# Sequence changes in a nanobody against a Veronia M23 peptidase domain

The target was a peptidase M23 domain-containing protein from Veronia, and the sequence used may represent one domain of it.

Target sequence: MNTSFESLLKFQEVANILPEKFQFGRALVVDLSRTSKIWQQAAAEKKDVDTWVLSQMAERQAVMSIGRYNEQRPIYENTEQFADTPSRDLHIGLDLGVPSGTPCFSPLKATVHSVADHQHQGDYGPTVILRHQIEKVVFFTLFGHLASETLSHLTPGQTLAAGELLGWVGEKSENGGWAPHLHLQIIKELGEYTDDYPGVAFMSDSEYMLANCPNPNLLIRRDDI

Starting nanobody: QVQLQESGGGLVQAGGSLRLSCAASGSTRKIIGIGWYRQAPGKLRELVAAIFNTHTLIYADSVKGRFTISRDNAKNTVYLQMNSLKAEDTAVYYCNARRYLGRTLSSYWGQGTQVTVSS

Predicted structure:
């Protein structure tokens, strides 16, 4: 039963994670699901998906793009009859597409659990995990695809106030090879992980993974997602 | 690599019990979940029970209250105690382990063991 954690978090006063103009600005919510028309639309315009999204943002005067939490995305291979396809089907974080250099802030009082650079495996680039405690409940937040400057900004064990700067969104060359965005994730228990956590899951593991990684919109608090 | 060896299948009368074992060997780092799936003829393979993060137990609704998953960390072995067996439990049972290492998601399967429940 996951409702007590979500209720606890819903009643917390939280600070903005991004500058107000992005946190509450007009956004393009991108349908990246396997049934999305985006794949045909981008191909028809001879654009990669990232470039197509930027053009759509300009048309709609959006300041941010959003890749949804709990979204089943395309399977690249294996049409196995079982949902255990070894692809990265389920997105268990929230992607917030903003310009490189955009500052990121802690939503709650935190201790820096880890600061690490994941340029090879996992491909998060610079990553921050914060530890939060509300009464006796401990949980974590993960901020991925950050700028390299973040690595020297924070030290494990450091405390952050709600609203305190934790780092910046990285450019493609430093953030693990992605169009600039923040990957945000809430994690109830890290298990054997120390300085990263999976951002995608098999659909067959969704019951556990979605329970352990609640919707980051509990902290972002937007109405369009 | 992770190798999984199942044992304990067989023929049993309805209402009876069986205990399946899955011994894991090889590298077990970052195994986030381990458990049992089953596949009956003409049906898709489905989750039966799993242990995630060493202590979170997940059961399919159809087996809740009848099946119990457990592990012996010293033996690197996961067990499925199956009680009050029904004809609908007849299937090949597979042990499965899931490793999440960065962006690499791996799924390891045993050979399977047949469970047949006679009426």
């Amino acid at each position: 039963m996951n409702t007590s954690f979500e209720s606890l978090l819903k009643f917390q006063e939280v600070a903005n994670i991004l500058p107000e103009k992005f946190q509450f600005g007009r956004a393009l919510v991108v349908d990246l699901s396997r049934t999305s028309k985006i794949w045909q639309q981008a191909a028809a315009e001879k654009k990669d998906v990232d470039t197509w999204v930027l053009s759509q943002m300009a048309e709609r005067q959006a300041v941010m793009s959003i890749g949804r939490y709990n979204e089943q995305r395309p399977i690249y291979e294996n049409t196995e009859q079982f949902a255990d396809t070894p692809s990265r089907d389920l997105h268990i974080g929230l992607d917030l597409g903003v310009p490189s250099g955009t500052p990121c802030f802690s939503p709650l009082k935190a201790t820096v659990h880890s600061v690490a650079d994941h340029q090879h495996q996992g491909d998060y680039g610079p990553t921050v995990i914060l530890r939060h405690q509300i009464e006796k409940v401990v949980f974590f937040t993960l901020f991925g695809h950050l700028a390299s400057e973040t690595l020297s900004h924070l030290t494990p064990g450091q405390t952050l106030a709600a609203g305190e700067l934790l780092g910046w969104v990285g450019e493609k060359s430093e953030n693990g090879g992605w169009a600039p965005h923040l990957h945000l994730q809430i994690i109830k228990e890290l298990g054997e992980y120390t300085d990263d956590y999976p951002g995608v899951a098999f659909m067959s593991d969704s019951e556990y993974m979605l329970a352990n990684c609640p919707n980051p919109n509990l902290l972002i608090r937007r109405d369009d997602i | 690599q992770v190798q999984l060896q199942e044992s304990g299948g067989g023929l049993v009368q309805a209402g009876g019990s069986l205990r399946l074992s899955c011994a894991a060997s090889g590298s077990t780092r970052k195994i986030i979940g381990i458990g049992w799936y089953r596949q009956a003829p003409g049906k898709l393979r489905e989750l039966v029970a799993a242990i995630f993060n060493t202590h979170t137990l997940i059961y399919a609704d159809s087996v809740k209250g009848r099946f119990t998953i457990s592990r012996d960390n010293a033996k690197n072995t996961v067990y499925l105690q199956m009680n009050s067996l029904k004809a609908e439990d007849t299937a090949v049972y597979y042990c499965n382990a899931r490793r999440y290492l960065g962006r690499t998601l791996s799924s390891y399967w045993g050979q399977g063991t047949q469970v047949t429940v006679s009426s």

The site on the target consisted mostly of loop residues: H120 to Y124, E189, G191 to Y193, D196 to P198, S204 and D205. A strand contributed V200 to F202, and a helix E207 to M209. The surface thus mixed acidic side chains with aromatic and aliphatic ones.

All structures and outcomes here came from computation, and no affinity was measured. Numbering is sequential along each chain and follows no antibody scheme. Every change was made in the binder.

## Mutant 1

The changes were N to S at position 53 and H to Y at position 55 in CDR2, and L to I at position 105 in CDR3. N53 and H55 had hydrogen-bonded to target E189, and L105 had rested against target V200, A201 and F202.

Predicted summary for these changes: a large setback. No reliable binding geometry emerged. Disturbed bonds to E189 or a poorer fit of isoleucine against the strand could have been responsible.

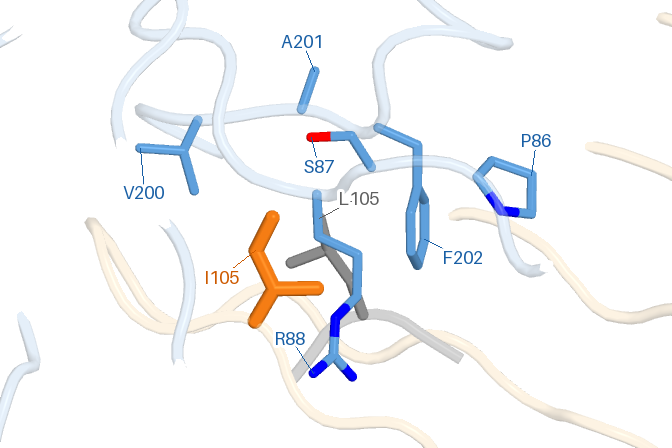
L to I at position 105, with the old side chain gray, the new one orange, and target residues including V200, A201 and F202 blue. Each close-up shows one of several predicted models, with close polar atoms joined by dashes; the text counts only contacts that most of the models share.

## Mutant 2

The only change was R to L at position 103 in CDR3. The arginine had lain against target G122, D123 and W178.

Against the best design so far, still the starting nanobody, this mutant lost heavily on predicted affinity. It could not be placed on the target with confidence. A purely nonpolar side chain probably suited the acidic D123 and nearby loop backbone poorly.

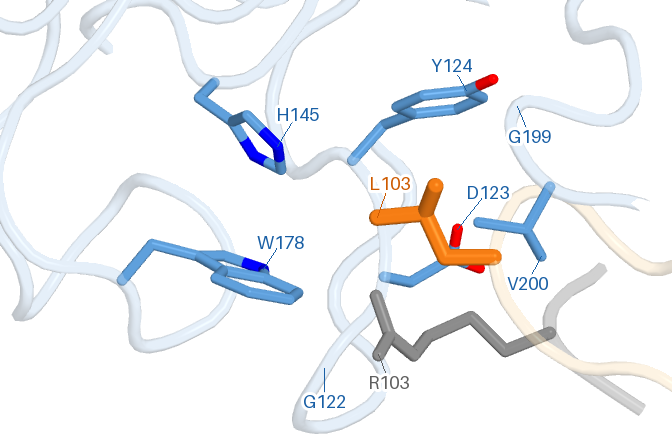
R to L at position 103, near target G122, D123, Y124 and W178.

## Mutant 3

CDR3 received G to L at position 102, T to S at position 104 and S to R at position 107. G102 and T104 had made no consistent contact, while S107 had grazed target D84 and F202.

With these changes in place, the binder was predicted to fall far short of the best design so far. Its placement was uncertain. Lost glycine flexibility or added bulk may have hindered the loop, but the effects could not be separated.

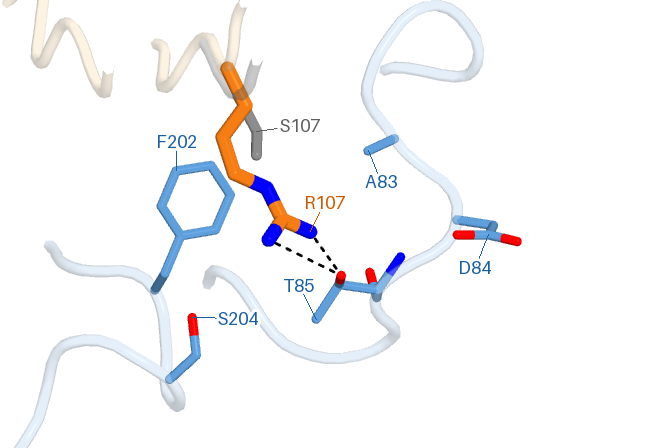
S to R at position 107, near target D84, F202 and S204.

## Mutant 4

This mutant carried L to K at position 101 in CDR3, where leucine had made no lasting contact with the target.

In summary, the change was a large predicted setback, and the starting design was kept. No dependable pose was found, and the contacts did not explain the loss.

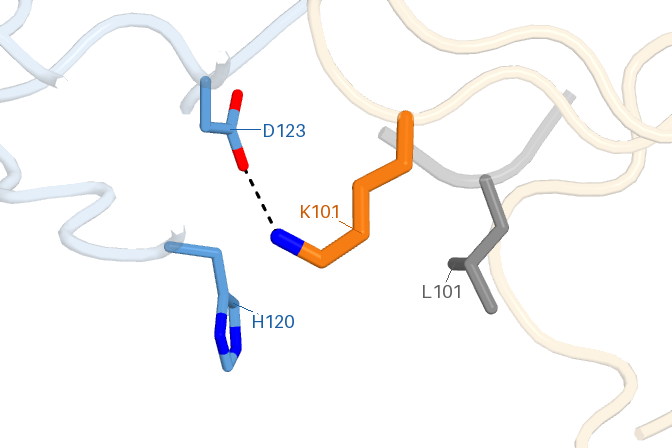
L to K at position 101, shown with target H120 and D123.

## Mutant 5

F to Y at position 52 in CDR2 was combined with L to K at position 101 and T to N at position 104. F52 had leaned on target D205 and Y208, while the other two had lacked stable partners.

Against the best design so far, this mutant won on predicted affinity, and all three changes were carried forward. Y52 kept the ring's contacts and added a hydrogen bond to D205. K101 brushed target Y193, and N104 brushed target R88. The binder shifted, so that its framework Y37 contacted and hydrogen-bonded to target S204, while its K30 stopped packing against target Y193.

The new hydroxyl beside a carboxylate was a plausible contributor, though it was never tested alone. K101 had been damaging by itself, so its effect apparently depended on, or was outweighed by, the accompanying changes.

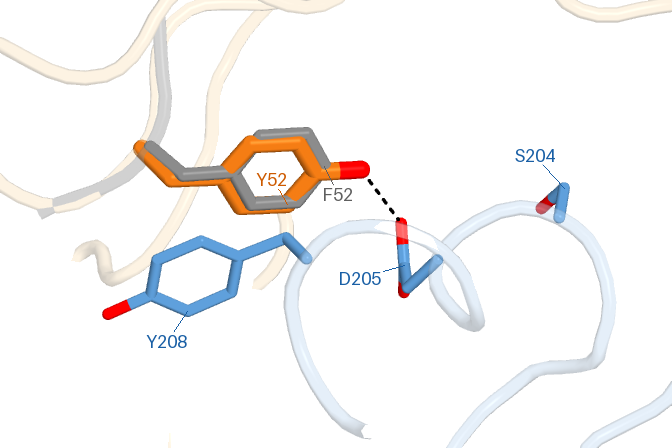
F to Y at position 52, near target S204, D205 and Y208.

## Mutant 6

The changes were Y to W at position 52 and, in CDR3, R to A at position 98 and Y to K at position 100. Y52 had bonded to target D205 and touched Y208. R98 had contacted target F202, hydrogen-bonded to S204 and formed a salt bridge with D205. Y100 had lain against target P198.

So changed, the binder greatly underperformed the best design so far in the prediction. No credible complex was obtained. Removing the groups that bonded to D205 together with the ring on P198 may have stripped too much from the interface.

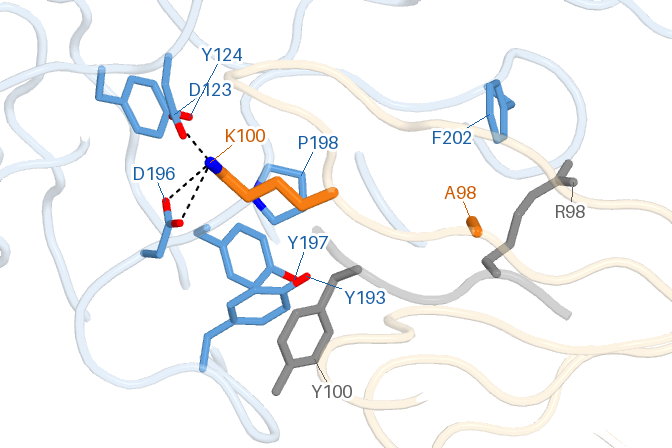
Y to K at position 100 and R to A at position 98, near target Y193, D196, P198 and F202.

## Mutant 7

CDR3 received R to I at position 98, G to D at position 102 and R to Q at position 103. R98 had engaged target F202, S204 and D205, and G102 had skimmed target D123, D196 and P198. R103 had bonded to the backbone of target G122 and contacted G122 to Y124 and W178.

Predicted summary for this set: an improvement, and it became the best design so far. The pose moved again. I98 sat against F202 and D205, and D102 met target H120. Q103 stayed against G122 and D123 and bonded to the backbone of target Q121. Binder K30 gained packing and a backbone hydrogen bond with target Y193, and binder I32 reached target P198.

The salt bridge at position 98 was therefore dispensable in this setting, perhaps because isoleucine preserved the packing. Glutamine offered polarity that leucine had lacked at position 103, but no single change could be credited.

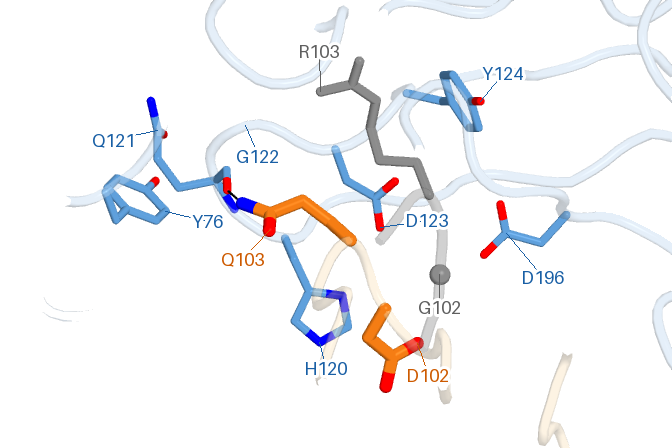
R to Q at position 103 and G to D at position 102, near target H120, Q121, G122 and D123.

## Mutant 8

The changes were K to Y at position 30 in CDR1, I to K at position 58 in CDR2 and S to E at position 107. K30 had made backbone hydrogen bonds with target E192 and Y193 and rested on the latter. I58 had contacted target E207 and Y208, and S107 target F202.

Against the best design so far, this mutant lost by a wide margin on computed affinity. Its binding geometry was unresolved. Placing charges against the aromatic Y208 and F202 was one possible cause.

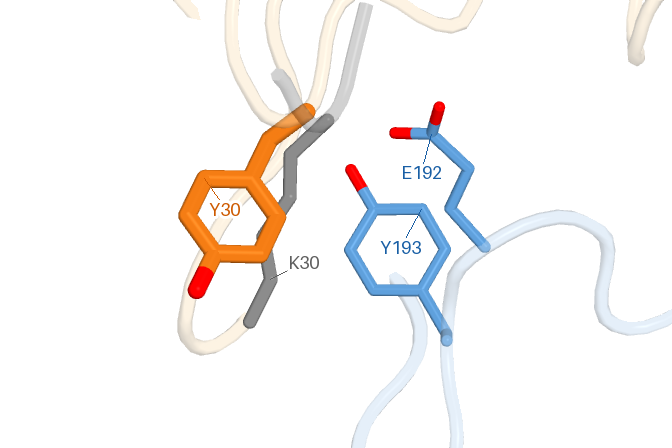
K to Y at position 30, with the mutant laid onto the earlier design's pose beside target E192 and Y193.

## Mutant 9

This mutant combined I to L at position 32 in CDR1 with D to Y at position 102 and S to D at position 106 in CDR3. I32 had contacted target P198, D102 had met target H120, and S106 had lightly touched target F202.

With these in place, the binder was predicted to perform far below the best design so far. L32 contacted target M209 instead, Y102 lay against target H120 and D123, and D106 hydrogen-bonded to target N78. Binder Q103 also reached target Y124. Leaving P198 or enlarging residue 102 may have cost more than these contacts returned.

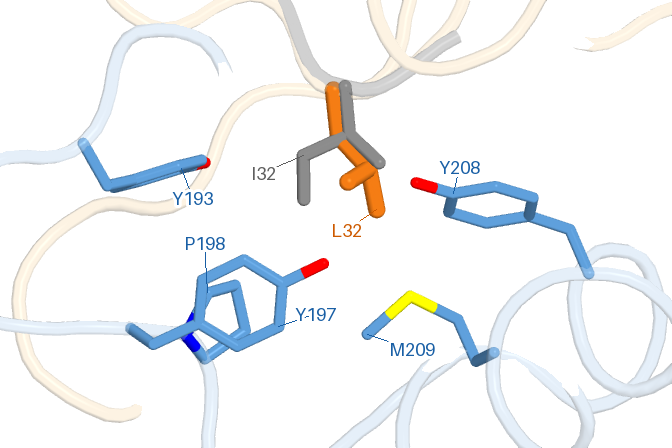
I to L at position 32, near target Y193, P198, Y208 and M209.

## Mutant 10

D to Y at position 102 was made alone. The aspartate had sat against target H120.

The predicted result was a large setback. Y102 still touched H120, but binder K30 lost its backbone bond to target E192, and binder I32 moved from target P198 to Y197. Binder N53 exchanged its bond to target E189 for bonds to that residue's backbone and to target Y208. The bulky ring may have unsettled distant parts of the interface, or aspartate may have been a better electrostatic partner for histidine.

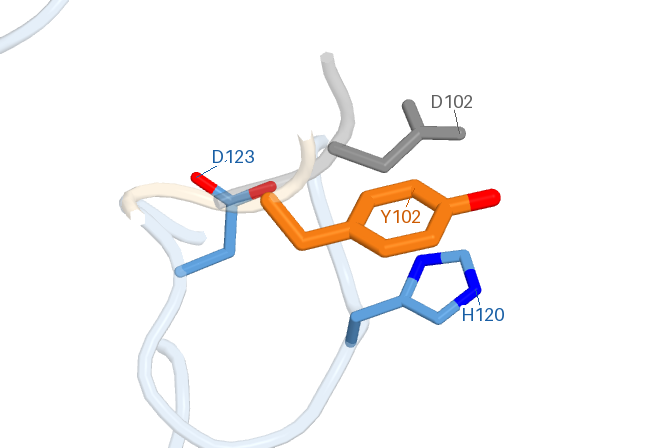
D to Y at position 102, near target H120 and D123.

## Mutant 11

The changes were I to L at position 58, L to R at position 105 and S to N at position 106. I58 had touched target E207 and Y208, L105 had covered target V200 to F202, and S106 had grazed F202.

Compared with the best design so far, this mutant lost substantially on modelled affinity. L58 kept only E207, and N106 remained marginal. R105 formed a salt bridge with target D89 and retained F202, but left V200 and A201. Binder K30 lost its backbone bond to target Y193, binder I32 traded target P198 for M209, and binder Y100 traded packing on Y193 for contacts with A201 and F202. The salt bridge apparently did not repay the lost nonpolar fit and wider rearrangement.

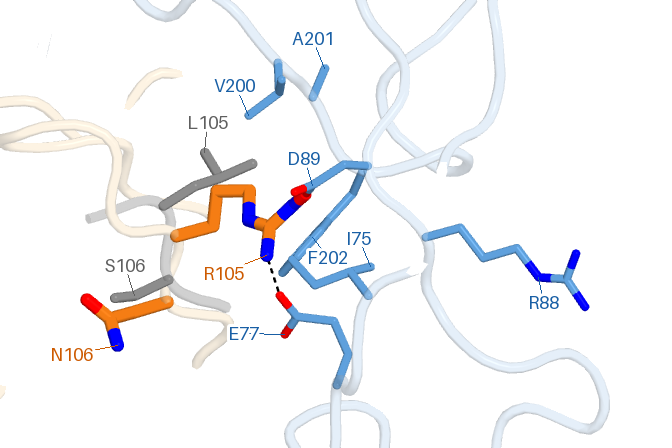
L to R at position 105 and S to N at position 106, near target D89, V200, A201 and F202.

## Mutant 12

I to L at position 58 was tested by itself. The isoleucine had rested on E207 and Y208 in the target helix.

With leucine in place, the binder was predicted to roughly match the best design so far, and the change was not kept. L58 touched the same residues, suggesting that either aliphatic shape served. This pointed toward position 105 or 106 for the loss in mutant 11.

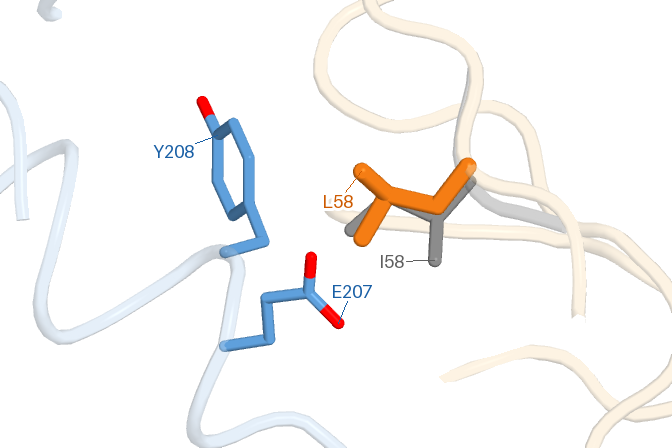
I to L at position 58, near target E207 and Y208.

## Mutant 13

The sole change was K to Y at position 30. The lysine had formed backbone hydrogen bonds with target E192 and Y193 and packed against Y193.

Predicted summary for this change: an improvement, and it was carried forward. Y30 preserved those interactions and added packing against E192. The broad ring probably covered this loop better than lysine, despite lysine's complementary charge. The loss in mutant 8 therefore likely involved position 58, position 107 or both.

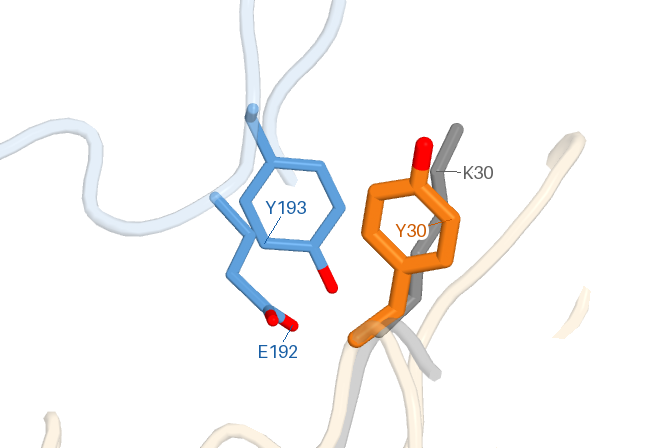
K to Y at position 30, near target E192 and Y193.

## Mutant 14

The changes were R to K at position 29 in CDR1, H to G at position 55 and I to K at position 58. R29 had brushed target E192, H55 had bonded to target E189, and I58 had contacted target E207 and Y208.

Against the best design so far, this mutant lost heavily on expected affinity. No trustworthy pose emerged. Glycine removed a side chain that had bonded to E189, and lysine at position 58 again accompanied a loss, although neither was isolated as the cause.

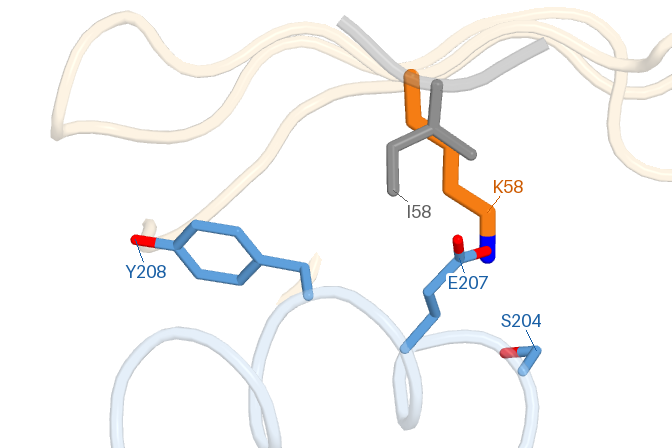
I to K at position 58, near target S204, E207 and Y208.

## Mutant 15

This mutant carried I to L at position 32, D to G at position 102 and L to E at position 105. I32 had touched target Y193 and P198, D102 target H120, and L105 target V200 to F202.

With these changes, the binder was predicted to greatly underperform the best design so far. It could not be positioned reliably. A carboxylate on the nonpolar strand was a plausible liability, though the other changes may have contributed.

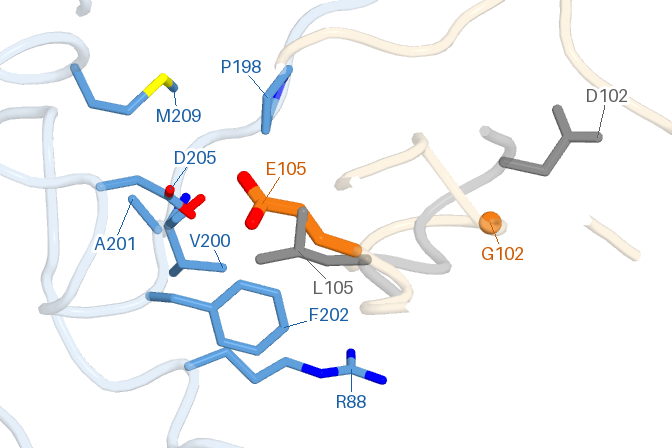
D to G at position 102 and L to E at position 105, with the mutant laid onto the earlier design's pose near target P198, V200, A201 and F202.

## The final design and what the target favored

Mutant 13 was the best design overall. It ranked far above the start, and its interface was predicted with confidence.

Final sequence: QVQLQESGGGLVQAGGSLRLSCAASGSTRYIIGIGWYRQAPGKLRELVAAIYNTHTLIYADSVKGRFTISRDNAKNTVYLQMNSLKAEDTAVYYCNAIRYKDQNLSSYWGQGTQVTVSS

It differed from the starting nanobody in carrying Y30, Y52, I98, K101, D102, Q103 and N104.

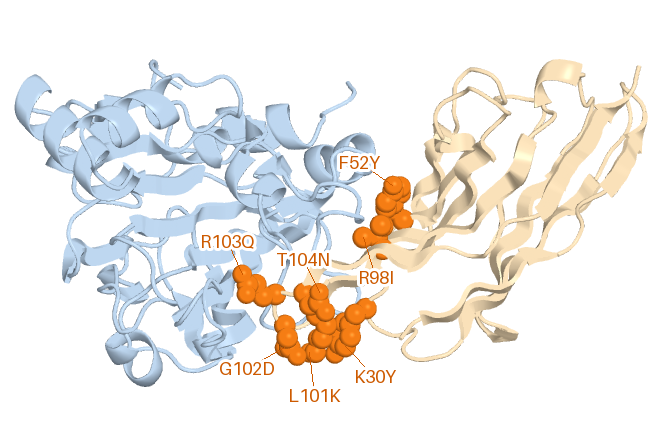
The final complex, with the target pale blue, the binder pale orange and the side chains that differ from the start as orange spheres.

The predictions favored aromatic and aliphatic packing across much of this site. Binder Y30, the only gain isolated by a single change, covered target E192 and Y193, while binder I32 and Y100 both met target Y193 and P198. Binder I98, L105 and the small S107 gathered around target F202, with L105 extending over V200 and A201. At position 58, either isoleucine or leucine suited target E207 and Y208.

Around that packing, the favored design used polar partners: binder Y52 for target D205, N53 and H55 for target E189, D102 for target H120, and Q103 for target G122 and D123. Support for these came mainly from modelled contacts and grouped changes.

The predictions argued most directly against tyrosine at position 102, leucine at position 103, and lysine at position 101 introduced alone. Less directly, they disfavored charges at positions 58, 105 and 107, leucine at position 32, and replacing the partners of target E189. Although the site was acidic, they favored close packing and hydrogen bonds over simply adding positive charge.